# Interface mutations in a helical minibinder for a bacterial superoxide dismutase

The surface covered by this binder is made mostly of loops, with the edge of a strand beside them. It offers an exposed phenylalanine, small residues with accessible backbone, and some acidic side chains. The target is superoxide dismutase [Cu-Zn] from a Gemmatimonadaceae bacterium, and the sequence shown may be one domain of it. The binder is a 69-residue minibinder.

The structures are computer predictions, and every statement about binding is inferred from them; nothing was measured.

Target sequence: MQYIWRAAVALTLVGCSSAKGRSEGGMEAVERGRADVMDASGRAVGNVILLRTPHGTLLTADLTNLPAGTHAMHIHSVGKCESDFESAGEHYNPGSKSHGYKNPGGRHAGDLPNIHVRSEGNARIDLLIDDLQMQAGDAALFGGDGSSIVIHAFADDYATDPAGGSGGRIACGVVRR

Starting binder sequence: QYVYLTLEEIDAYLAELDELKDVPDILVKAAREFLRKMKKAGGKKPMNRVNVEQLRRVIEEAREAKAAQ

Modelled complex:
Amino acid sequence: MQYIWRAAVALTLVGCSSAKGRSEGGMEAVERGRADVMDASGRAVGNVILLRTPHGTLLTADLTNLPAGTHAMHIHSVGKCESDFESAGEHYNPGSKSHGYKNPGGRHAGDLPNIHVRSEGNARIDLLIDDLQMQAGDAALFGGDGSSIVIHAFADDYATDPAGGSGGRIACGVVRR
Amino acid sequence: QYVYLTLEEIDAYLAELDELKDVPDILVKAAREFLRKMKKAGGKKPMNRVNVEQLRRVIEEAREAKAAQ
């Protein structure tokens, strides 16, 4: 047995301290978020993963048991999925913007592209959101009121306040760290 | 890109959906609520063409489900 050759030359003592100065503006960086999405009957719809990257937030979703067609999906400003999902509040909007990618006064930070559900009820989404910050703190995505993912019955028109004309809320999941 | 529904057209869609209210379909329920809100707002209302097509598909699929019971 030759364990004498495993001399621990890891004397590097230094350098390590300086690698920790990341979250300084009073807001903590958050590396990952997850929402387990359910419909109003409590049936599992799937998951949404949010990952912090150097280029913004990478959202990935693997969804099932949804009606076929085009649906709006948004981030809402309250981490509660009760009362036919009205408890989720309005779109996450710390910048006090109008709704929609096409609105000159837009967009809510929680406004996202529509999802497209196949005839089998499935959707797979990969989406880079270059202006969504993965942070904890008062007005942050992981702030005091939390946040949730909400899927709507109809498509977002990307322009009409307050929700793109997307209709009722058919699925919801609380975003957790 | 928008379709402007008159109150008469909204009422016609609501009548079709009311015939389907017993079909266990979350989109039937959501479509009825959506159109009732548009009717309450009054006047001529724009609806995204994609959503008009989805509304028609919801009705067709619910009729097929009802016929298969």

In the starting model, binder helix 2 supplies I26 against target I170, L27 against P67, H71 and A153, and F34 against F154, G165 and G167. Binder helix 3 supplies N51 and Q54, which both touch F154 and hydrogen-bond to target backbone. Y2 and N48, in binder loops, meet D157. Each mutant below is built on the parent sequence, meaning the best design at that point, and replaces it only if predicted to bind better.

## E61->D

Consider E61->D, in binder helix 3. Relative to the parent sequence, the predicted affinity of this binder for the target is neither raised nor lowered. Neither E61 nor D61 makes a lasting contact with the target. The mutation shortens the side chain slightly and keeps its negative charge, so a neutral result is unsurprising. The parent sequence stays as it was.

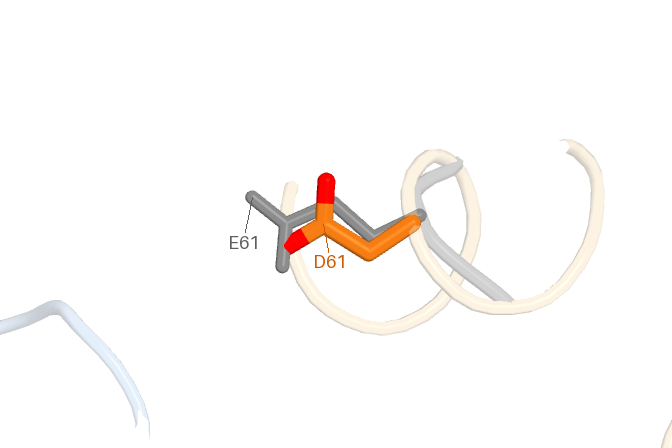
E61->D in close-up, with the old side chain in gray and the new one in orange; target residues are colored blue in these views, but none lies close enough to be drawn here. Each close-up shows one of several predicted models, with close polar atoms joined by dashes; a bond that most other predictions lack is treated as absent in the text.

## F34->Y with L55->A

The reading of F34->Y with L55->A is a probable loss in affinity, and a large one by prediction. In the parent sequence, F34 on helix 2 lies against target F154, G165 and G167, while L55 on helix 3 only grazes F154. The mutant has no reliably predicted placement on the target, so its new contacts cannot be read. Cutting leucine back to alanine removes apolar bulk near F154, which may contribute, but the two mutations cannot be separated. Neither is kept.

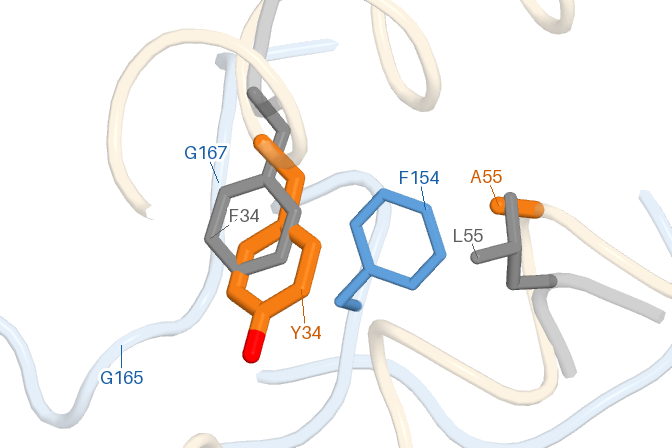
F34->Y and L55->A, laid onto the earlier design's pose, with target F154, G165 and G167.

## Q54->M

In terms of predicted binding, Q54->M is a large improvement over the parent sequence. Q54, on helix 3, hydrogen-bonds to the backbone of target T70 and A153 and also touches F154. M54 gives up those hydrogen bonds but keeps F154 and adds G69. A plausible inference is that a long, apolar side chain suits this spot beside a phenylalanine better than a polar amide does. M54 is carried forward.

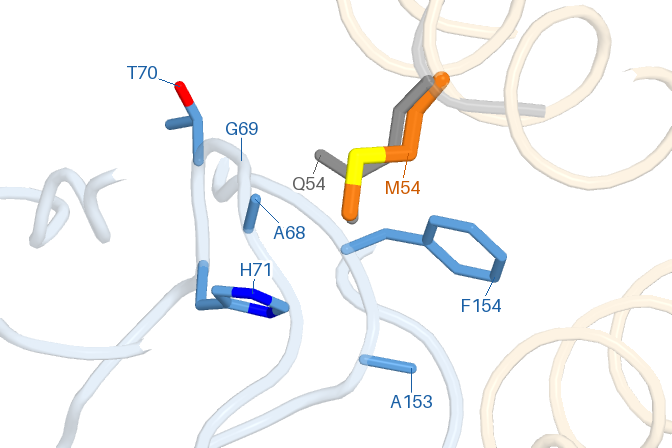
Q54->M with target A68, G69, T70, H71, A153 and F154.

## A30->H with N48->L

Against the target, the A30->H, N48->L form is predicted to perform far worse than the parent sequence. A30, on helix 2, sits lightly against target A153 and F154, and N48, in a loop, rests on D157. With both changed, the model finds no dependable way to dock the binder. Leucine cannot offer acidic D157 the polar group that asparagine does, which may matter, though histidine could equally be responsible. The parent sequence is retained.

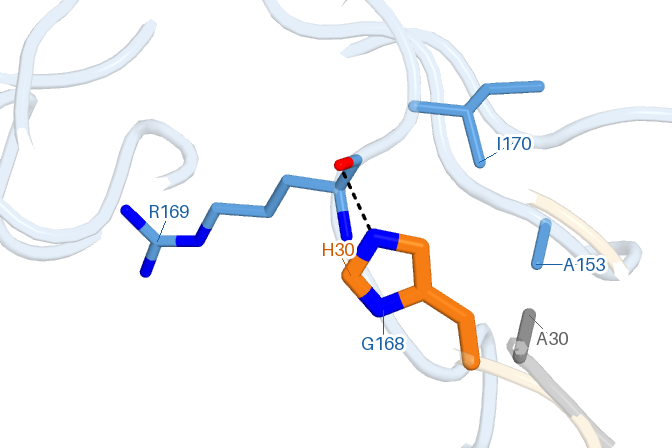
A30->H with target A153, G168, R169 and I170.

## N48->R with M54->V

Consider N48->R with M54->V. Relative to the parent sequence, the predicted affinity of this binder for the target is strongly lowered. N48 had rested on target D157, and M54 on G69 and F154; neither set of contacts can be traced in the mutant, whose pose is uncertain. On charge alone, arginine should be welcome near D157. Valine is shorter than methionine and may not reach the same surface, but the pair leaves the cause open. Both mutations are dropped.

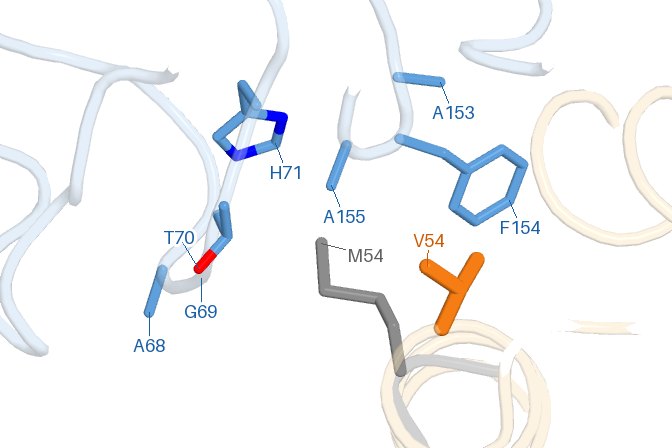
M54->V, laid onto the earlier design's pose, with target A68, G69, T70, H71, A153, F154 and A155.

## A31->F

The reading of A31->F is a probable loss in affinity, again large by prediction. A31, on helix 2, makes only slight contact with target F154. Once it becomes phenylalanine, the predicted complex loses its well-defined arrangement. The binder's own F34 already lies against F154 in this parent sequence, so a second bulky ring may be hard to accommodate there. A31 remains.

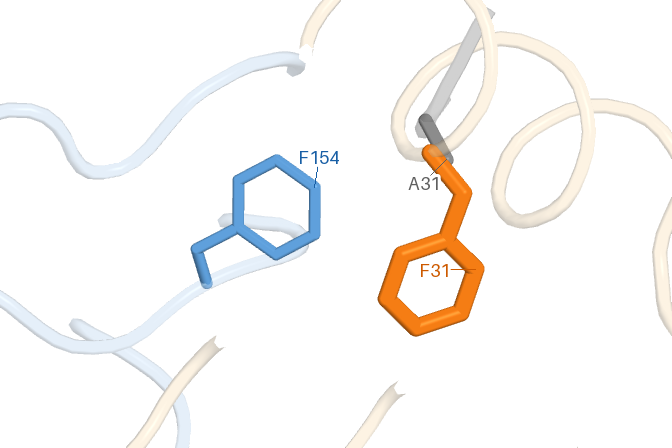
A31->F with target F154.

## A31->Y with F34->R

In terms of predicted binding, A31->Y with F34->R is an improvement over the parent sequence. Y31 now lies firmly against target F154, where A31 had only grazed it. R34 keeps F154, gives up the contacts F34 made with G165 and G167, and hydrogen-bonds to the backbone of G165. N51 loses its own hydrogen bond to that backbone, while Y2 gains one to T160 and A30 settles more closely on F154. Arginine can both lie along an aromatic ring and hydrogen-bond, which may explain part of the gain. The credit belongs to the pair, and both mutations are carried forward.

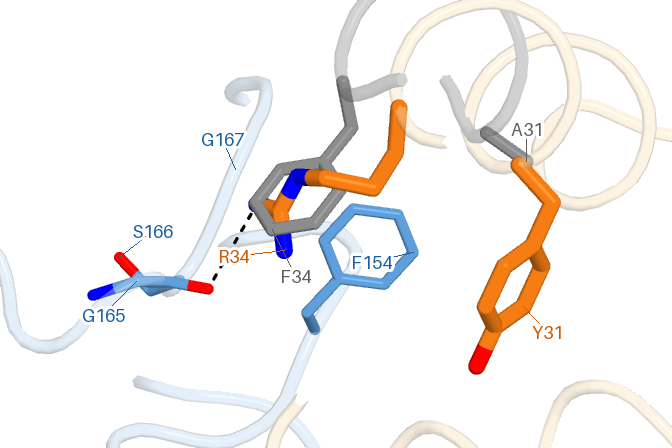
A31->Y and F34->R with target F154, G165, S166 and G167.

## L27->F with R34->Q

Against the target, the L27->F, R34->Q form is predicted to perform far worse than the parent sequence. L27, on helix 2, had filled the space by target P67, H71 and A153, while R34 held F154 and the backbone of G165. The mutant gives no trustworthy pose in which to look for replacements. Glutamine is shorter than arginine and uncharged, so it may not sustain both of R34's contacts; the part played by F27 is unresolved. L27 and R34 stay.

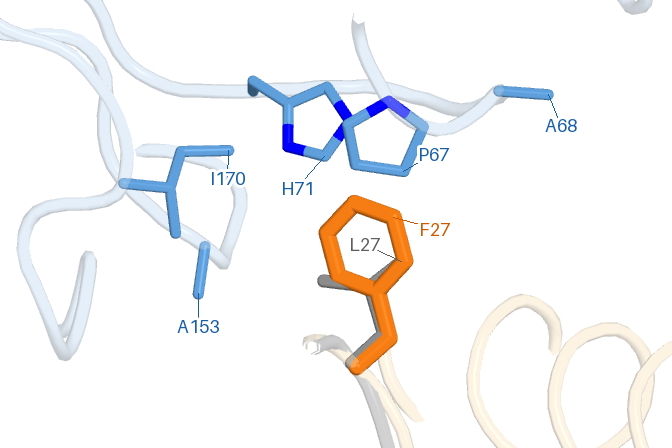
L27->F, laid onto the earlier design's pose, with target P67, A68, H71, A153 and I170.

## V50->A with N51->D

Consider V50->A with N51->D. Relative to the parent sequence, the predicted affinity of this binder for the target is strongly lowered. At the start of helix 3, V50 touches target T70 and A155, and N51 touches F154 and A155 while hydrogen-bonding to the backbone of A155. The mutant's placement is too uncertain to show what survives. Aspartate brings a negative charge in place of a neutral amide, a likely handicap, though the loss of valine's bulk could also count. The parent sequence is unchanged.

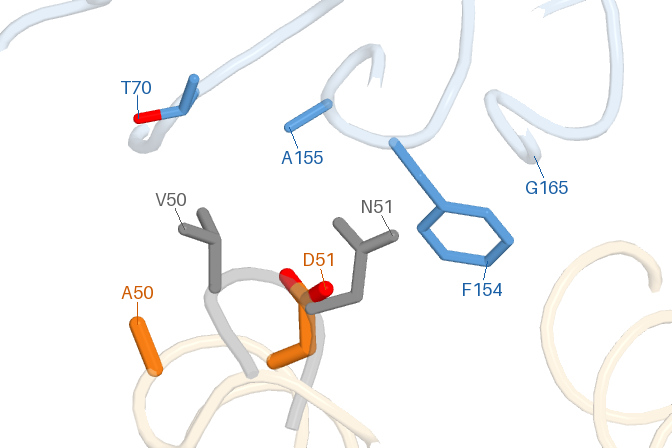
V50->A and N51->D with target T70, F154, A155 and G165.

## N51->R with R57->F

The reading of N51->R with R57->F is a probable loss in affinity, predicted to be large. N51 makes the contacts just described, and R57, further along helix 3, touches target A68 and hydrogen-bonds to its backbone. No stable docking is predicted for the mutant. A phenylalanine side chain cannot replace R57's hydrogen bond, which may be part of the cost, but the contribution of R51 cannot be told apart. Neither mutation is kept.

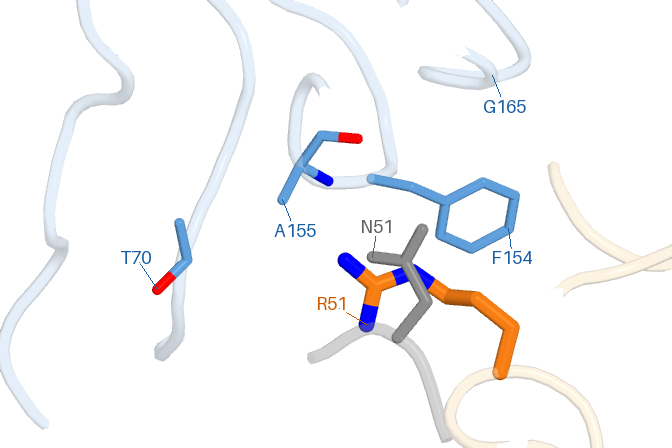
N51->R with target T70, F154, A155 and G165.

## N51->Y

In terms of predicted binding, N51->Y is a large step backward from the parent sequence. Here position 51 changes alone, so the loss can be assigned to it. The contacts of N51 with target F154 and A155 give way to an ill-defined pose. Tyrosine is much larger than asparagine, and the likely inference is that this spot has little room for it. N51 stays.

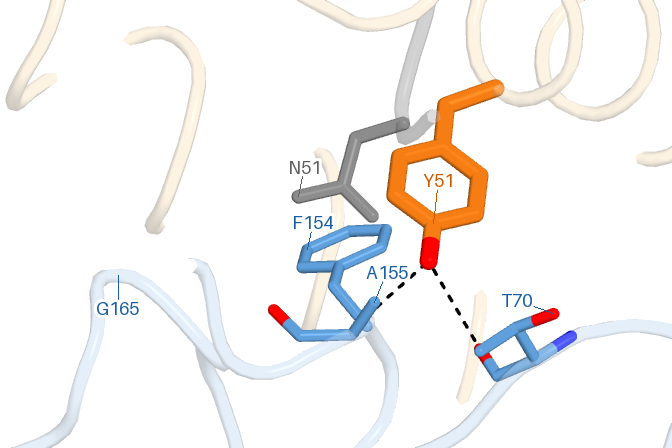
N51->Y with target T70, F154, A155 and G165.

## A30->H

Against the target, the A30->H form is predicted to perform far worse than the parent sequence. A30 lies against target F154, and with histidine in its place the model no longer commits to a binding arrangement. This is the same mutation that appeared earlier beside N48->L; in the present parent sequence it is enough by itself to cause a large loss. Histidine's greater size and polarity probably both count against it. A30 is retained.

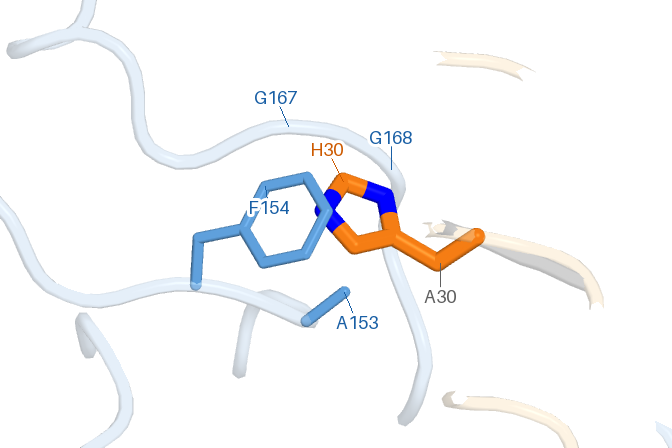
A30->H, laid onto the earlier design's pose, with target A153, F154, G167 and G168.

## V52->F

Consider V52->F, on helix 3. Relative to the parent sequence, the predicted affinity of this binder for the target is raised. The contacts do not explain why: neither V52 nor F52 has a lasting contact with the target, and M54 even loses its contact with F154. An effect within the binder itself is possible, but nothing here demonstrates it. F52 is carried forward.

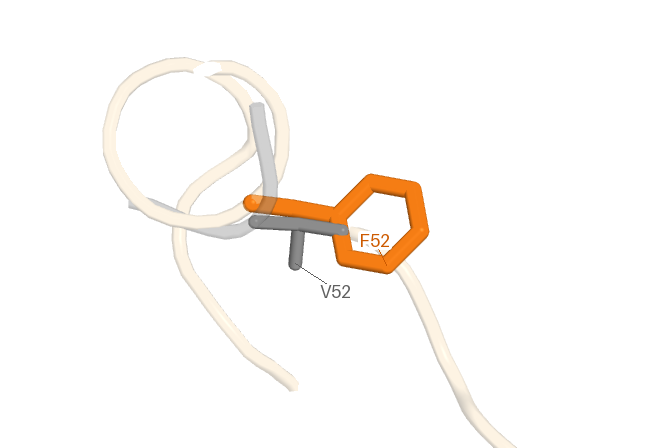
V52->F, with no target residue close enough to be drawn.

## A30->V

The reading of A30->V is a probable loss in affinity, large by prediction. V30 keeps the contact with target F154 and adds one with A153, so the contact list alone would suggest the opposite. Valine is bulkier than alanine, and the extra size may cost more than the added contact returns. A30 stays.

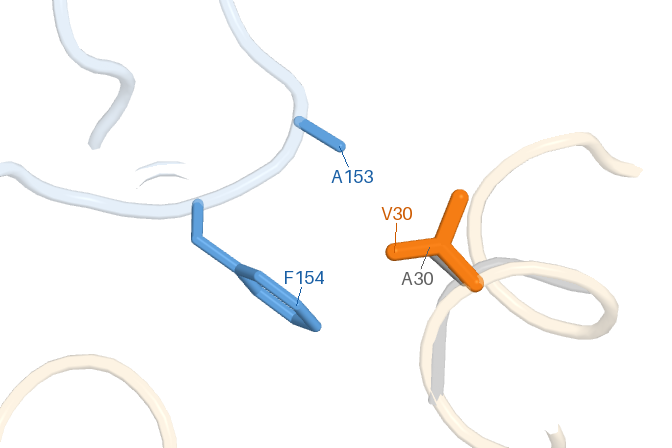
A30->V with target A153 and F154.

## Y2->M

In terms of predicted binding, Y2->M is a step backward from the parent sequence. Y2, near the start of the binder, both touches target D157 and hydrogen-bonds to it. M2 keeps the touch but loses the hydrogen bond, which a methionine side chain is poorly suited to make with an acidic partner. That loss is the probable reason. Y2 is retained.

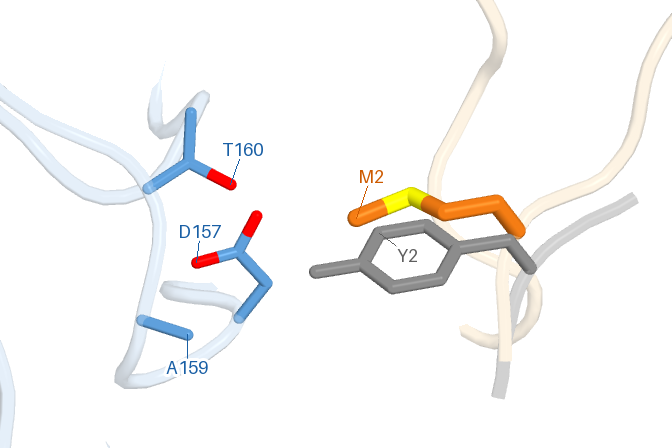
Y2->M with target D157, A159 and T160.

## The resulting design

The best design overall is the parent sequence that carries A31->Y, F34->R, V52->F and Q54->M. It is predicted to bind far better than the starting sequence, with a confidently modelled interface.

Final binder sequence: QYVYLTLEEIDAYLAELDELKDVPDILVKAYRERLRKMKKAGGKKPMNRVNFEMLRRVIEEAREAKAAQ

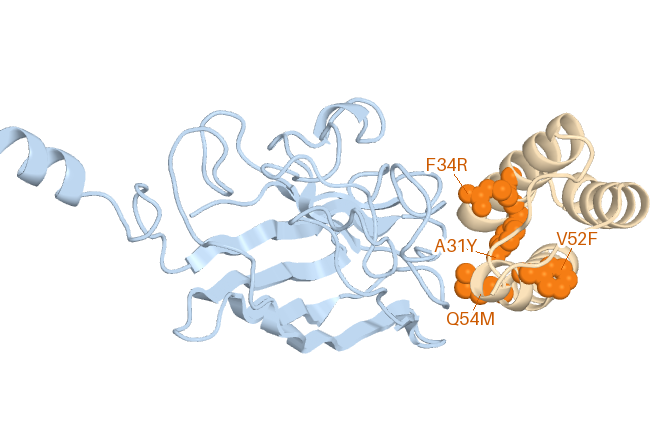
The whole final complex, with the target in pale blue, the binder in pale orange, and the side chains that differ from the start as orange spheres.

## What this target wants from a binder

The predictions favor a binder built around target F154. Binder A30, Y31, R34 and N51 all touch it in the final model. Position 30 should stay small, since both histidine and valine are predicted to cost a great deal. Tyrosine at 31 and arginine at 34 are favored together; phenylalanine at 31 fared badly beside F34, and no mutant separates the successful pair.

Beside this cluster, position 54 favors a long, apolar methionine, which meets G69 and T70 in the final model. Position 51 favors asparagine, which hydrogen-bonds to the backbone of A155. Tyrosine there is predicted to be harmful by itself, while aspartate and arginine failed only in company. At the D157 edge, tyrosine at position 2 is favored for combining contact with a hydrogen bond.

Other positions are best left alone, with less certainty. I26 against I170 was never varied, and L27, N48, V50 and R57 were changed only alongside other residues. Phenylalanine at 52 is favored for reasons the contacts do not show, and position 61 accepts either acid.

What to avoid, then, is added bulk at positions 30 and 51, and the loss of the hydrogen bond at position 2. A longer contact list is no safe guide either: A30->V gained a contact and was still predicted to bind far worse.